# Tuning a minibinder against a Sulfuricurvum N-acetyltransferase

The starting design is a 68-residue minibinder that lays two helices and a C-terminal loop against its target, UDP-4-amino-4,6-dideoxy-N-acetyl-beta-L-altrosamine N-acetyltransferase from Sulfuricurvum.

Target sequence: MRVQLLDFTTLDKEMLTTVLAWRNHSDIRHWMLSDDEISMQNHLQFVESLKNRADKRYFLVQREDAYIGVIDFTDITQNSAEIGIYSNPYMRGVGEALMHALIEYGFSTLGVKMLVATVFTDNERAKHLYEKFDFTETNRTFYKGREMIIMERSK

Starting design: MRFYLDEEDREELRRLLDRLERLIEDFAEEAKDLDPSEFEEAYARYERAFRFIYKLMDILIFGEEDRY

This is the structural model for those sequences.
Amino acid sequence: MRVQLLDFTTLDKEMLTTVLAWRNHSDIRHWMLSDDEISMQNHLQFVESLKNRADKRYFLVQREDAYIGVIDFTDITQNSAEIGIYSNPYMRGVGEALMHALIEYGFSTLGVKMLVATVFTDNERAKHLYEKFDFTETNRTFYKGREMIIMERSK
Amino acid sequence: MRFYLDEEDREELRRLLDRLERLIEDFAEEAKDLDPSEFEEAYARYERAFRFIYKLMDILIFGEEDRY
């Protein structure tokens, strides 16, 4: 099923509020490096900052009439991009559709050769999803008592 | 932007610096017998790992959110 990528910088206030609510949802926030809630003011400032840079791109993913999640690319260079992904917490079974869209955009539109993900080792659902899409572990580190792995996929 | 770190954050910074030192040692050991193409691949892989540790240090020092 086809999806559309809606750049964060083009979203109206209603959609920005929705994305913020997802990002602040406990099931999403727990797996971020910072477990702090993001204020609407900081969220709007972040989205505004995206307009003036080429190294970060954030997309709301729409499938037909449903908004299924967010995909993002950071630290974008000619050769690689770091990725992020989170689902609409009120939907199930959307991870593969999000990952397909992410990989196609990264390799075809951005034209990078390597996608880089970082994931907490106890986030089994995300780790399993990355493995299914041919990401492999290349390194590990601890941060504030939690272990993280770096997973990478080449074009 | 704040430039002070409390004791817990200073200890975390020390752990991150120790991790960087370990990565440097691991790279040097892996690289000693590599041909040029193998060396290029290893260098790129370790560079991405170094970059991630630097990002964690930046978050710790400046308090910026990593992902929205």

Helix 1 follows the target from Asn139 to Lys144. Helix 2 crosses several strands, packing on target Thr118, Thr141 and Ile150, with salt bridges alongside. The loop reaches toward target Arg23, Phe46 and Tyr58.

All structures and binding outcomes here are computed rather than measured. Each step modifies the working design, the best so far, and only predicted improvements are carried forward.

## 1. E65P

In complex with the target, E65P is predicted to be affinity-neutral. Loop residue Glu65 lies near the like-charged target Asp36. Proline removes that pairing and packs on target Ile38, and other binder residues pick up contacts, without net benefit.

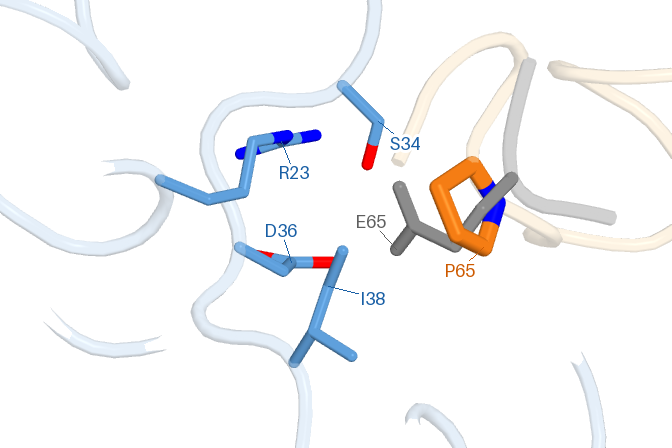
E65P, with the old side chain gray, the new one orange, and target Arg23, Ser34, Asp36 and Ile38 blue. The close-ups each come from a single predicted structure, whose polar contacts are dashed; the text goes by what most predictions agree on, which may be fewer bonds.

## 2. K55N

For K55N, predicted binding shows a loss relative to the working design. Lys55 in helix 2 forms salt bridges with target Asp75 and Glu82. The shorter, neutral asparagine only hydrogen-bonds to Asp75, suggesting that this acidic patch prefers a positive partner.

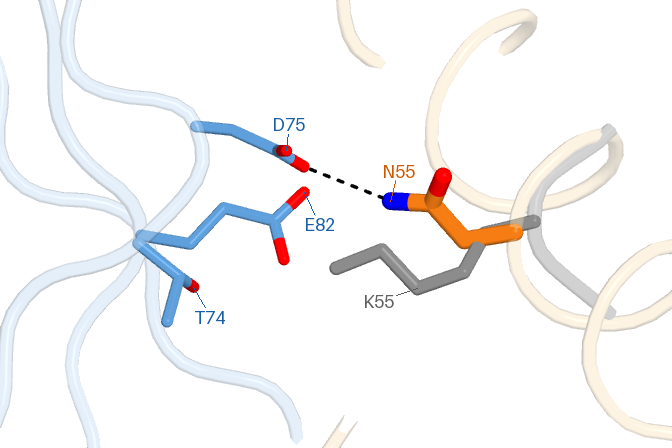
K55N beside target Thr74, Asp75 and Glu82.

## 3. F52V and Y68Q

The form carrying F52V and Y68Q is predicted to bind better than the working design, and both replacements are kept. In helix 2, Val52 retains phenylalanine's packing on target Thr118 and Ile150 but gives up Thr141 and Met148.

At the loop's end, Tyr68 packs on target Ile38, His43, Phe46 and Tyr58. Gln68 still rests against Ile38 and Phe46, hydrogen-bonds to target His43 and the Asn42 backbone, and uses its own backbone to bond with target Arg23 and Tyr58. Binder Asp66 also gains a salt bridge to target Lys56. These polar contacts may help, but neither replacement can be credited alone.

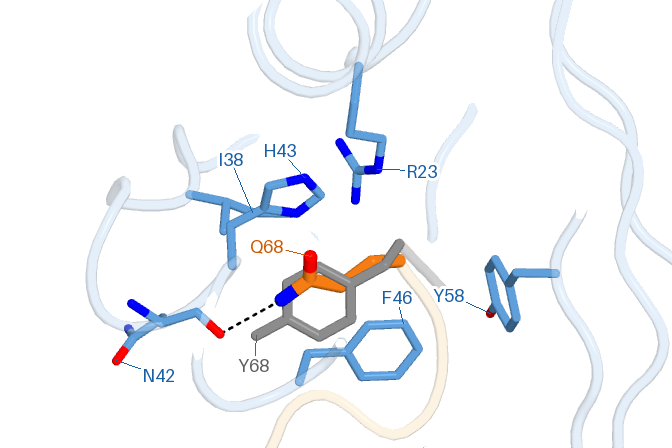
Y68Q among target Arg23, Ile38, Asn42, His43, Phe46 and Tyr58.

## 4. A49F

The computed affinity with A49F trails that of the working design by a wide margin. Ala49 in helix 2 sits against target Asn139, and the variant has no reliable bound pose. There is probably too little room for a ring.

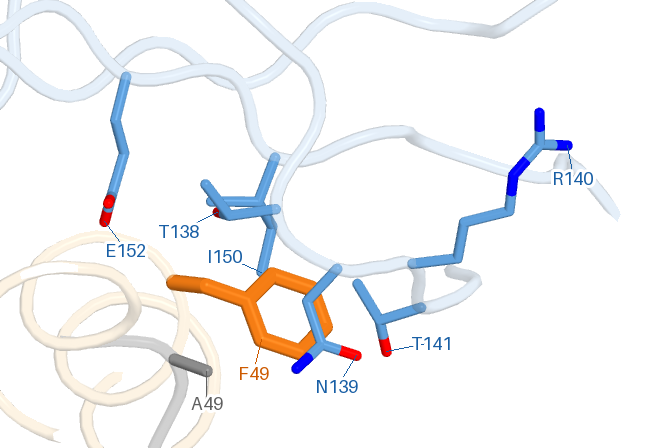
A49F laid onto the earlier pose, near target Thr138, Asn139 and Ile150.

## 5. I53W

I53W makes predicted binding far weaker. Ile53, a turn further along helix 2, rests on target Thr141. With tryptophan the binder cannot be placed confidently, perhaps because the bulky indole keeps the helix from seating.

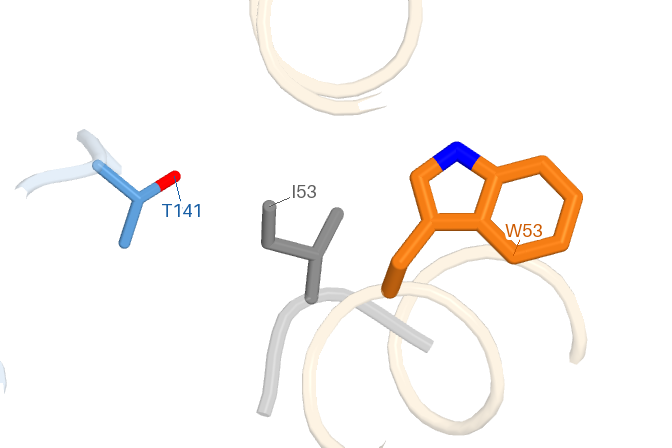
I53W laid onto the earlier pose, beside target Thr141.

## 6. R19P and Q68E

Together, R19P and Q68E are predicted to be strongly affinity-reducing. Arg19 in helix 1 hydrogen-bonds to target Asn139 and the Arg140 backbone. Proline cannot do likewise and may distort the helix, while Glu68 loses the amide that can donate to the target Asn42 backbone. No dependable pose emerges, and either replacement could be responsible.

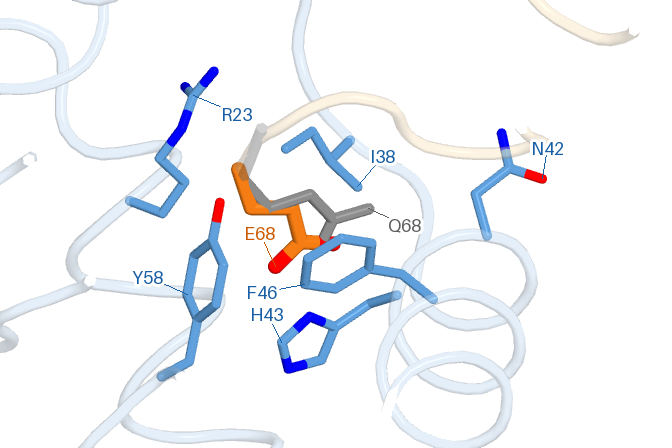
Q68E among target Arg23, Asn42, His43 and Tyr58.

## 7. I53V

For I53V, the predicted result is a gain in binding, and valine joins the working design. It packs on target Thr141 just as isoleucine does, so the contacts do not explain the gain. Taken with I53W, it suggests that space here is limited.

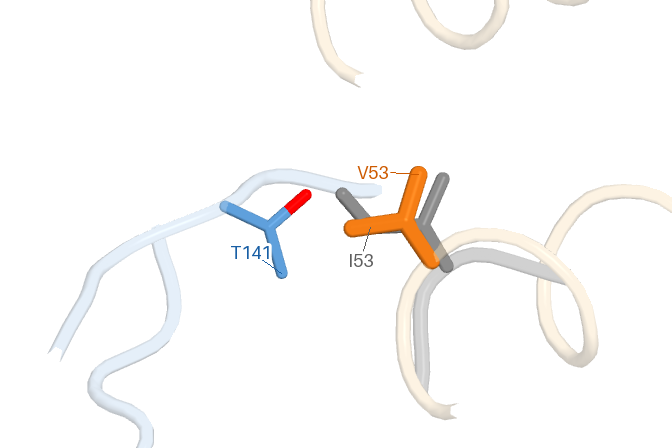
I53V beside target Thr141.

## 8. R67E

The R67E form is expected to perform on a par with the working design. Loop residue Arg67 forms salt bridges with target Asp72 and Glu82 and hydrogen-bonds to Thr74. Glutamate merely grazes target Phe46 and Tyr58, while binder Lys55 gains a hydrogen bond to Thr74. The arginine's bridges may contribute little overall.

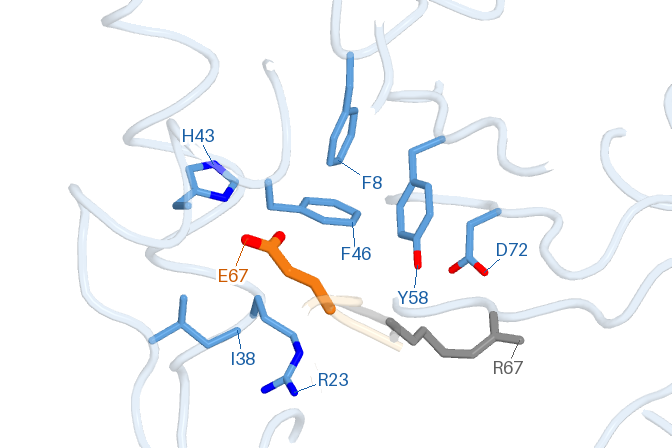
R67E with target Phe46, Tyr58 and Asp72.

## 9. I59V

The modelled affinity with I59V roughly equals that of the working design. Either side chain at this helix 2 position only brushes target Leu33 and Tyr143, so there is probably little packing to lose.

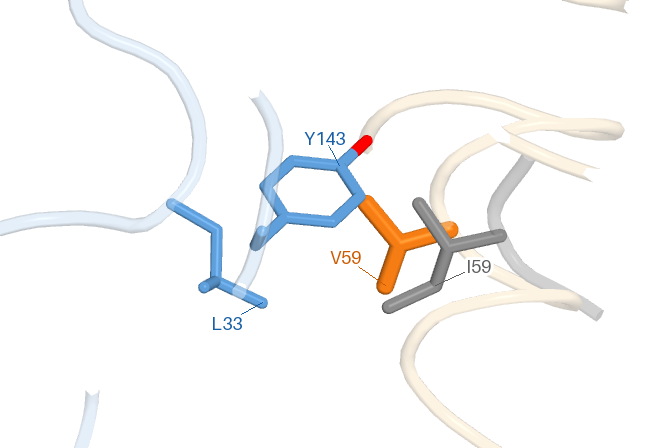
I59V near target Leu33 and Tyr143.

## 10. Q68K

Q68K leaves predicted binding about the same. The terminal lysine keeps the backbone hydrogen bond to target Arg23 but trades glutamine's other contacts for packing on target Tyr58 and Asp72. Binder Arg67 loses its Asp72 bridge and meets target Ile38 and Phe46. The loop appears to have comparable alternative arrangements.

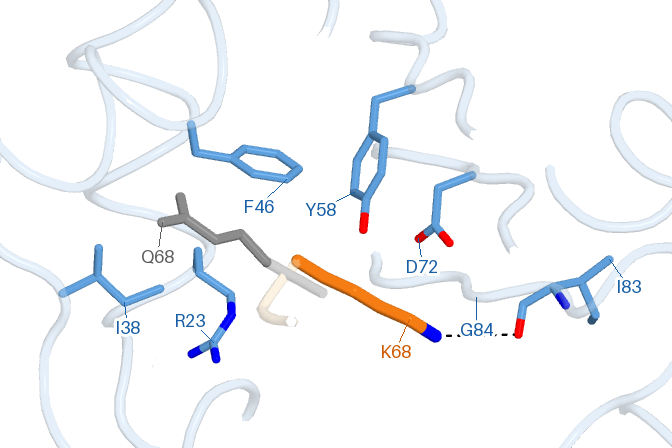
Q68K among target Arg23, Tyr58 and Asp72.

## 11. R67Y

In the modelled complex, R67Y is an affinity-neutral change. Tyrosine stays against target Thr74 without arginine's salt bridges, and binder Leu16 gains contact with target Tyr143. Positive charge again looks dispensable at this loop position.

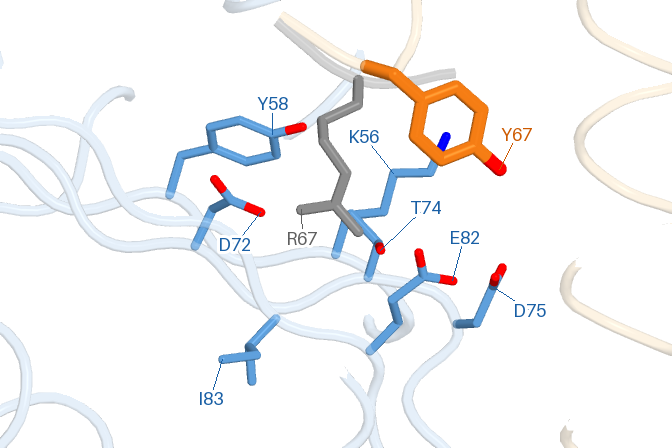
R67Y beside target Asp72, Thr74 and Glu82.

## 12. A49M

For A49M, predicted binding shows a large loss relative to the working design. Alanine's contact with target Asn139 gives way to a complex with no trustworthy pose. Flexible methionine fares like phenylalanine, pointing to size as the likely problem.

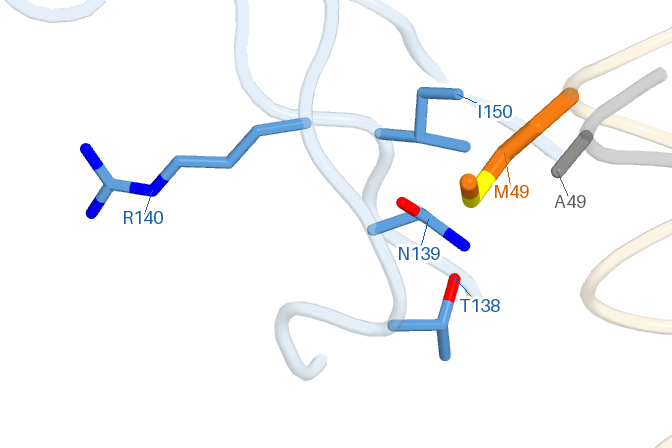
A49M laid onto the earlier pose, near target Thr138, Asn139, Arg140 and Ile150.

## 13. F50V and E64S

The form with F50V and E64S is predicted to perform far worse than the working design. Neither Phe50 in helix 2 nor Glu64 in the loop steadily touches the target, so contacts do not explain why the pose becomes uncertain. Phe50 might support the binder's fold, but the replacements are not tested separately.

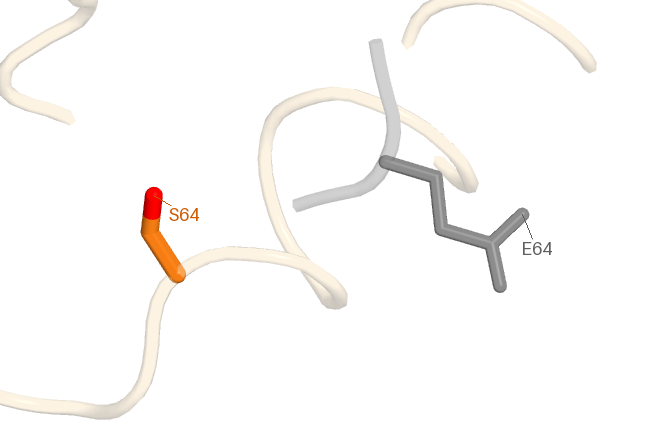
E64S laid onto the earlier pose, with no target residue close enough to draw.

## 14. Y46I

The expected affinity with Y46I falls far below that of the working design. Tyr46 in helix 2 only skims target Asn139, yet the isoleucine variant finds no convincing pose. So light a contact hardly explains this, and the ring may instead help hold the binder in shape.

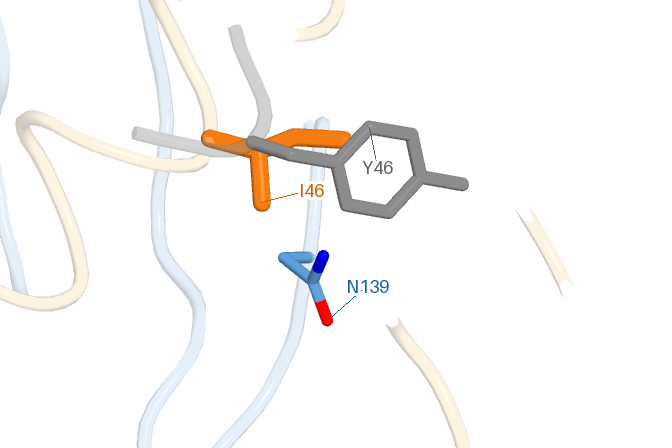
Y46I laid onto the earlier pose, near target Asn139.

## 15. E65K and R67E

E65K and R67E together make little difference to predicted binding. In the loop, Glu65 has no steady partner, and Lys65 just reaches target Phe46. Glu67 exchanges arginine's salt bridges for pairing with target Lys56 but lies near the acidic target Asp75, so gains and losses may cancel.

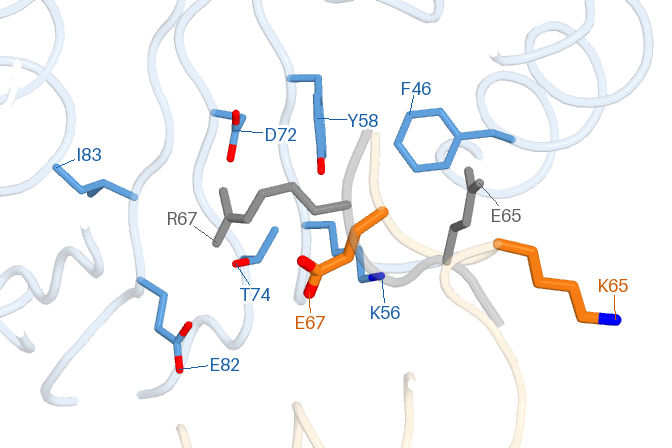
E65K and R67E with target Phe46, Lys56 and Thr74.

## 16. A44G and I59R

The combination of A44G and I59R is computed to be affinity-neutral. In helix 2, position 44 has no lasting target contact before or after. Arg59 packs more fully than isoleucine on target Leu33 and Tyr143, though any benefit could be masked by glycine's tendency to loosen helices.

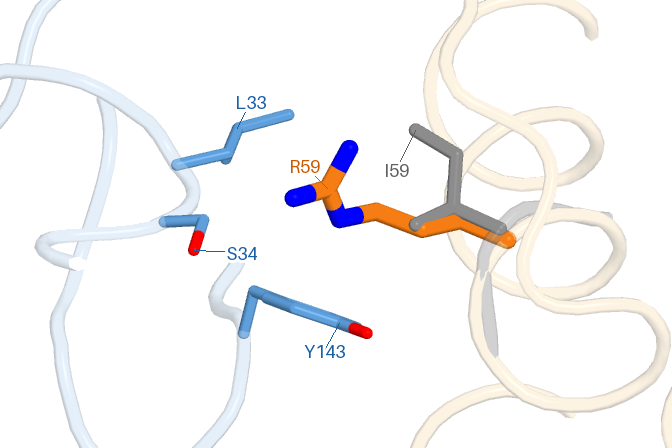
I59R beside target Leu33, Ser34 and Tyr143.

## 17. L56V

For L56V, the predicted result is a loss in binding. Leu56 in helix 2 spans target Leu33, Tyr143 and Met148, whereas valine reaches only Tyr143. New contacts elsewhere, including a salt bridge from binder Asp9 to target Lys144, apparently fail to make up for the lost packing.

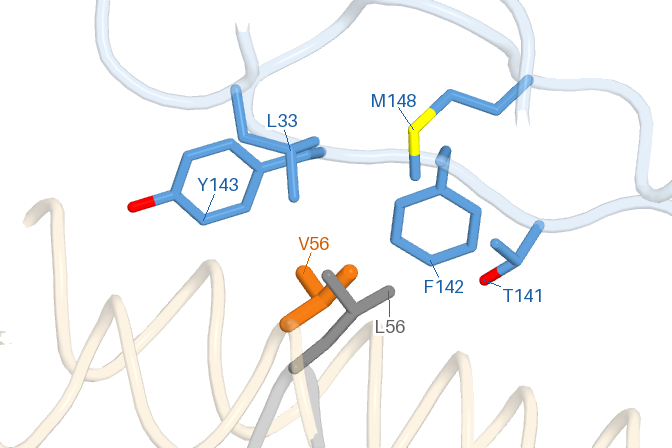
L56V among target Leu33, Tyr143 and Met148.

## The resulting design

The best design comes from step 7 and carries F52V, I53V and Y68Q. It is predicted to bind far better than the start, with a confidently modelled interface.

Final sequence: MRFYLDEEDREELRRLLDRLERLIEDFAEEAKDLDPSEFEEAYARYERAFRVVYKLMDILIFGEEDRQ

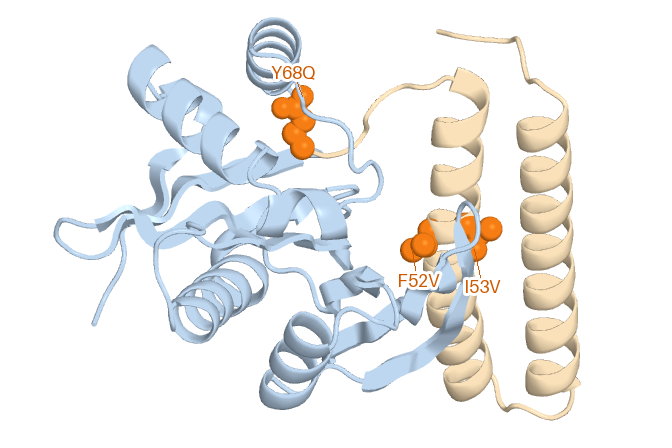
The final complex, with the target pale blue, the binder pale orange, and the F52V, I53V and Y68Q side chains as orange spheres.

## What this target wants

The predictions favor compact side chains where helix 2 meets the target's strands: binder Ala49 against Asn139, and binder Val53 against Thr141. Binder Val52 fits this picture, though it is tested only alongside Gln68. Further along the helix, reach seems to matter, with Leu56 spanning a hydrophobic patch and the positive Lys55 pairing with target Asp75 and Glu82.

The binder's loop is more forgiving. Glutamine and lysine fare alike at 68, and positions 65 and 67 tolerate changes of charge, so extra contacts there need not improve predicted binding.

The predictions argue against bulk at binder positions 49 and 53 and against shortening 55 or 56. They also favor keeping binder Tyr46 and, less certainly because the evidence comes from paired replacements, keeping Arg19, Phe50 and Glu64 and avoiding glutamate at 68.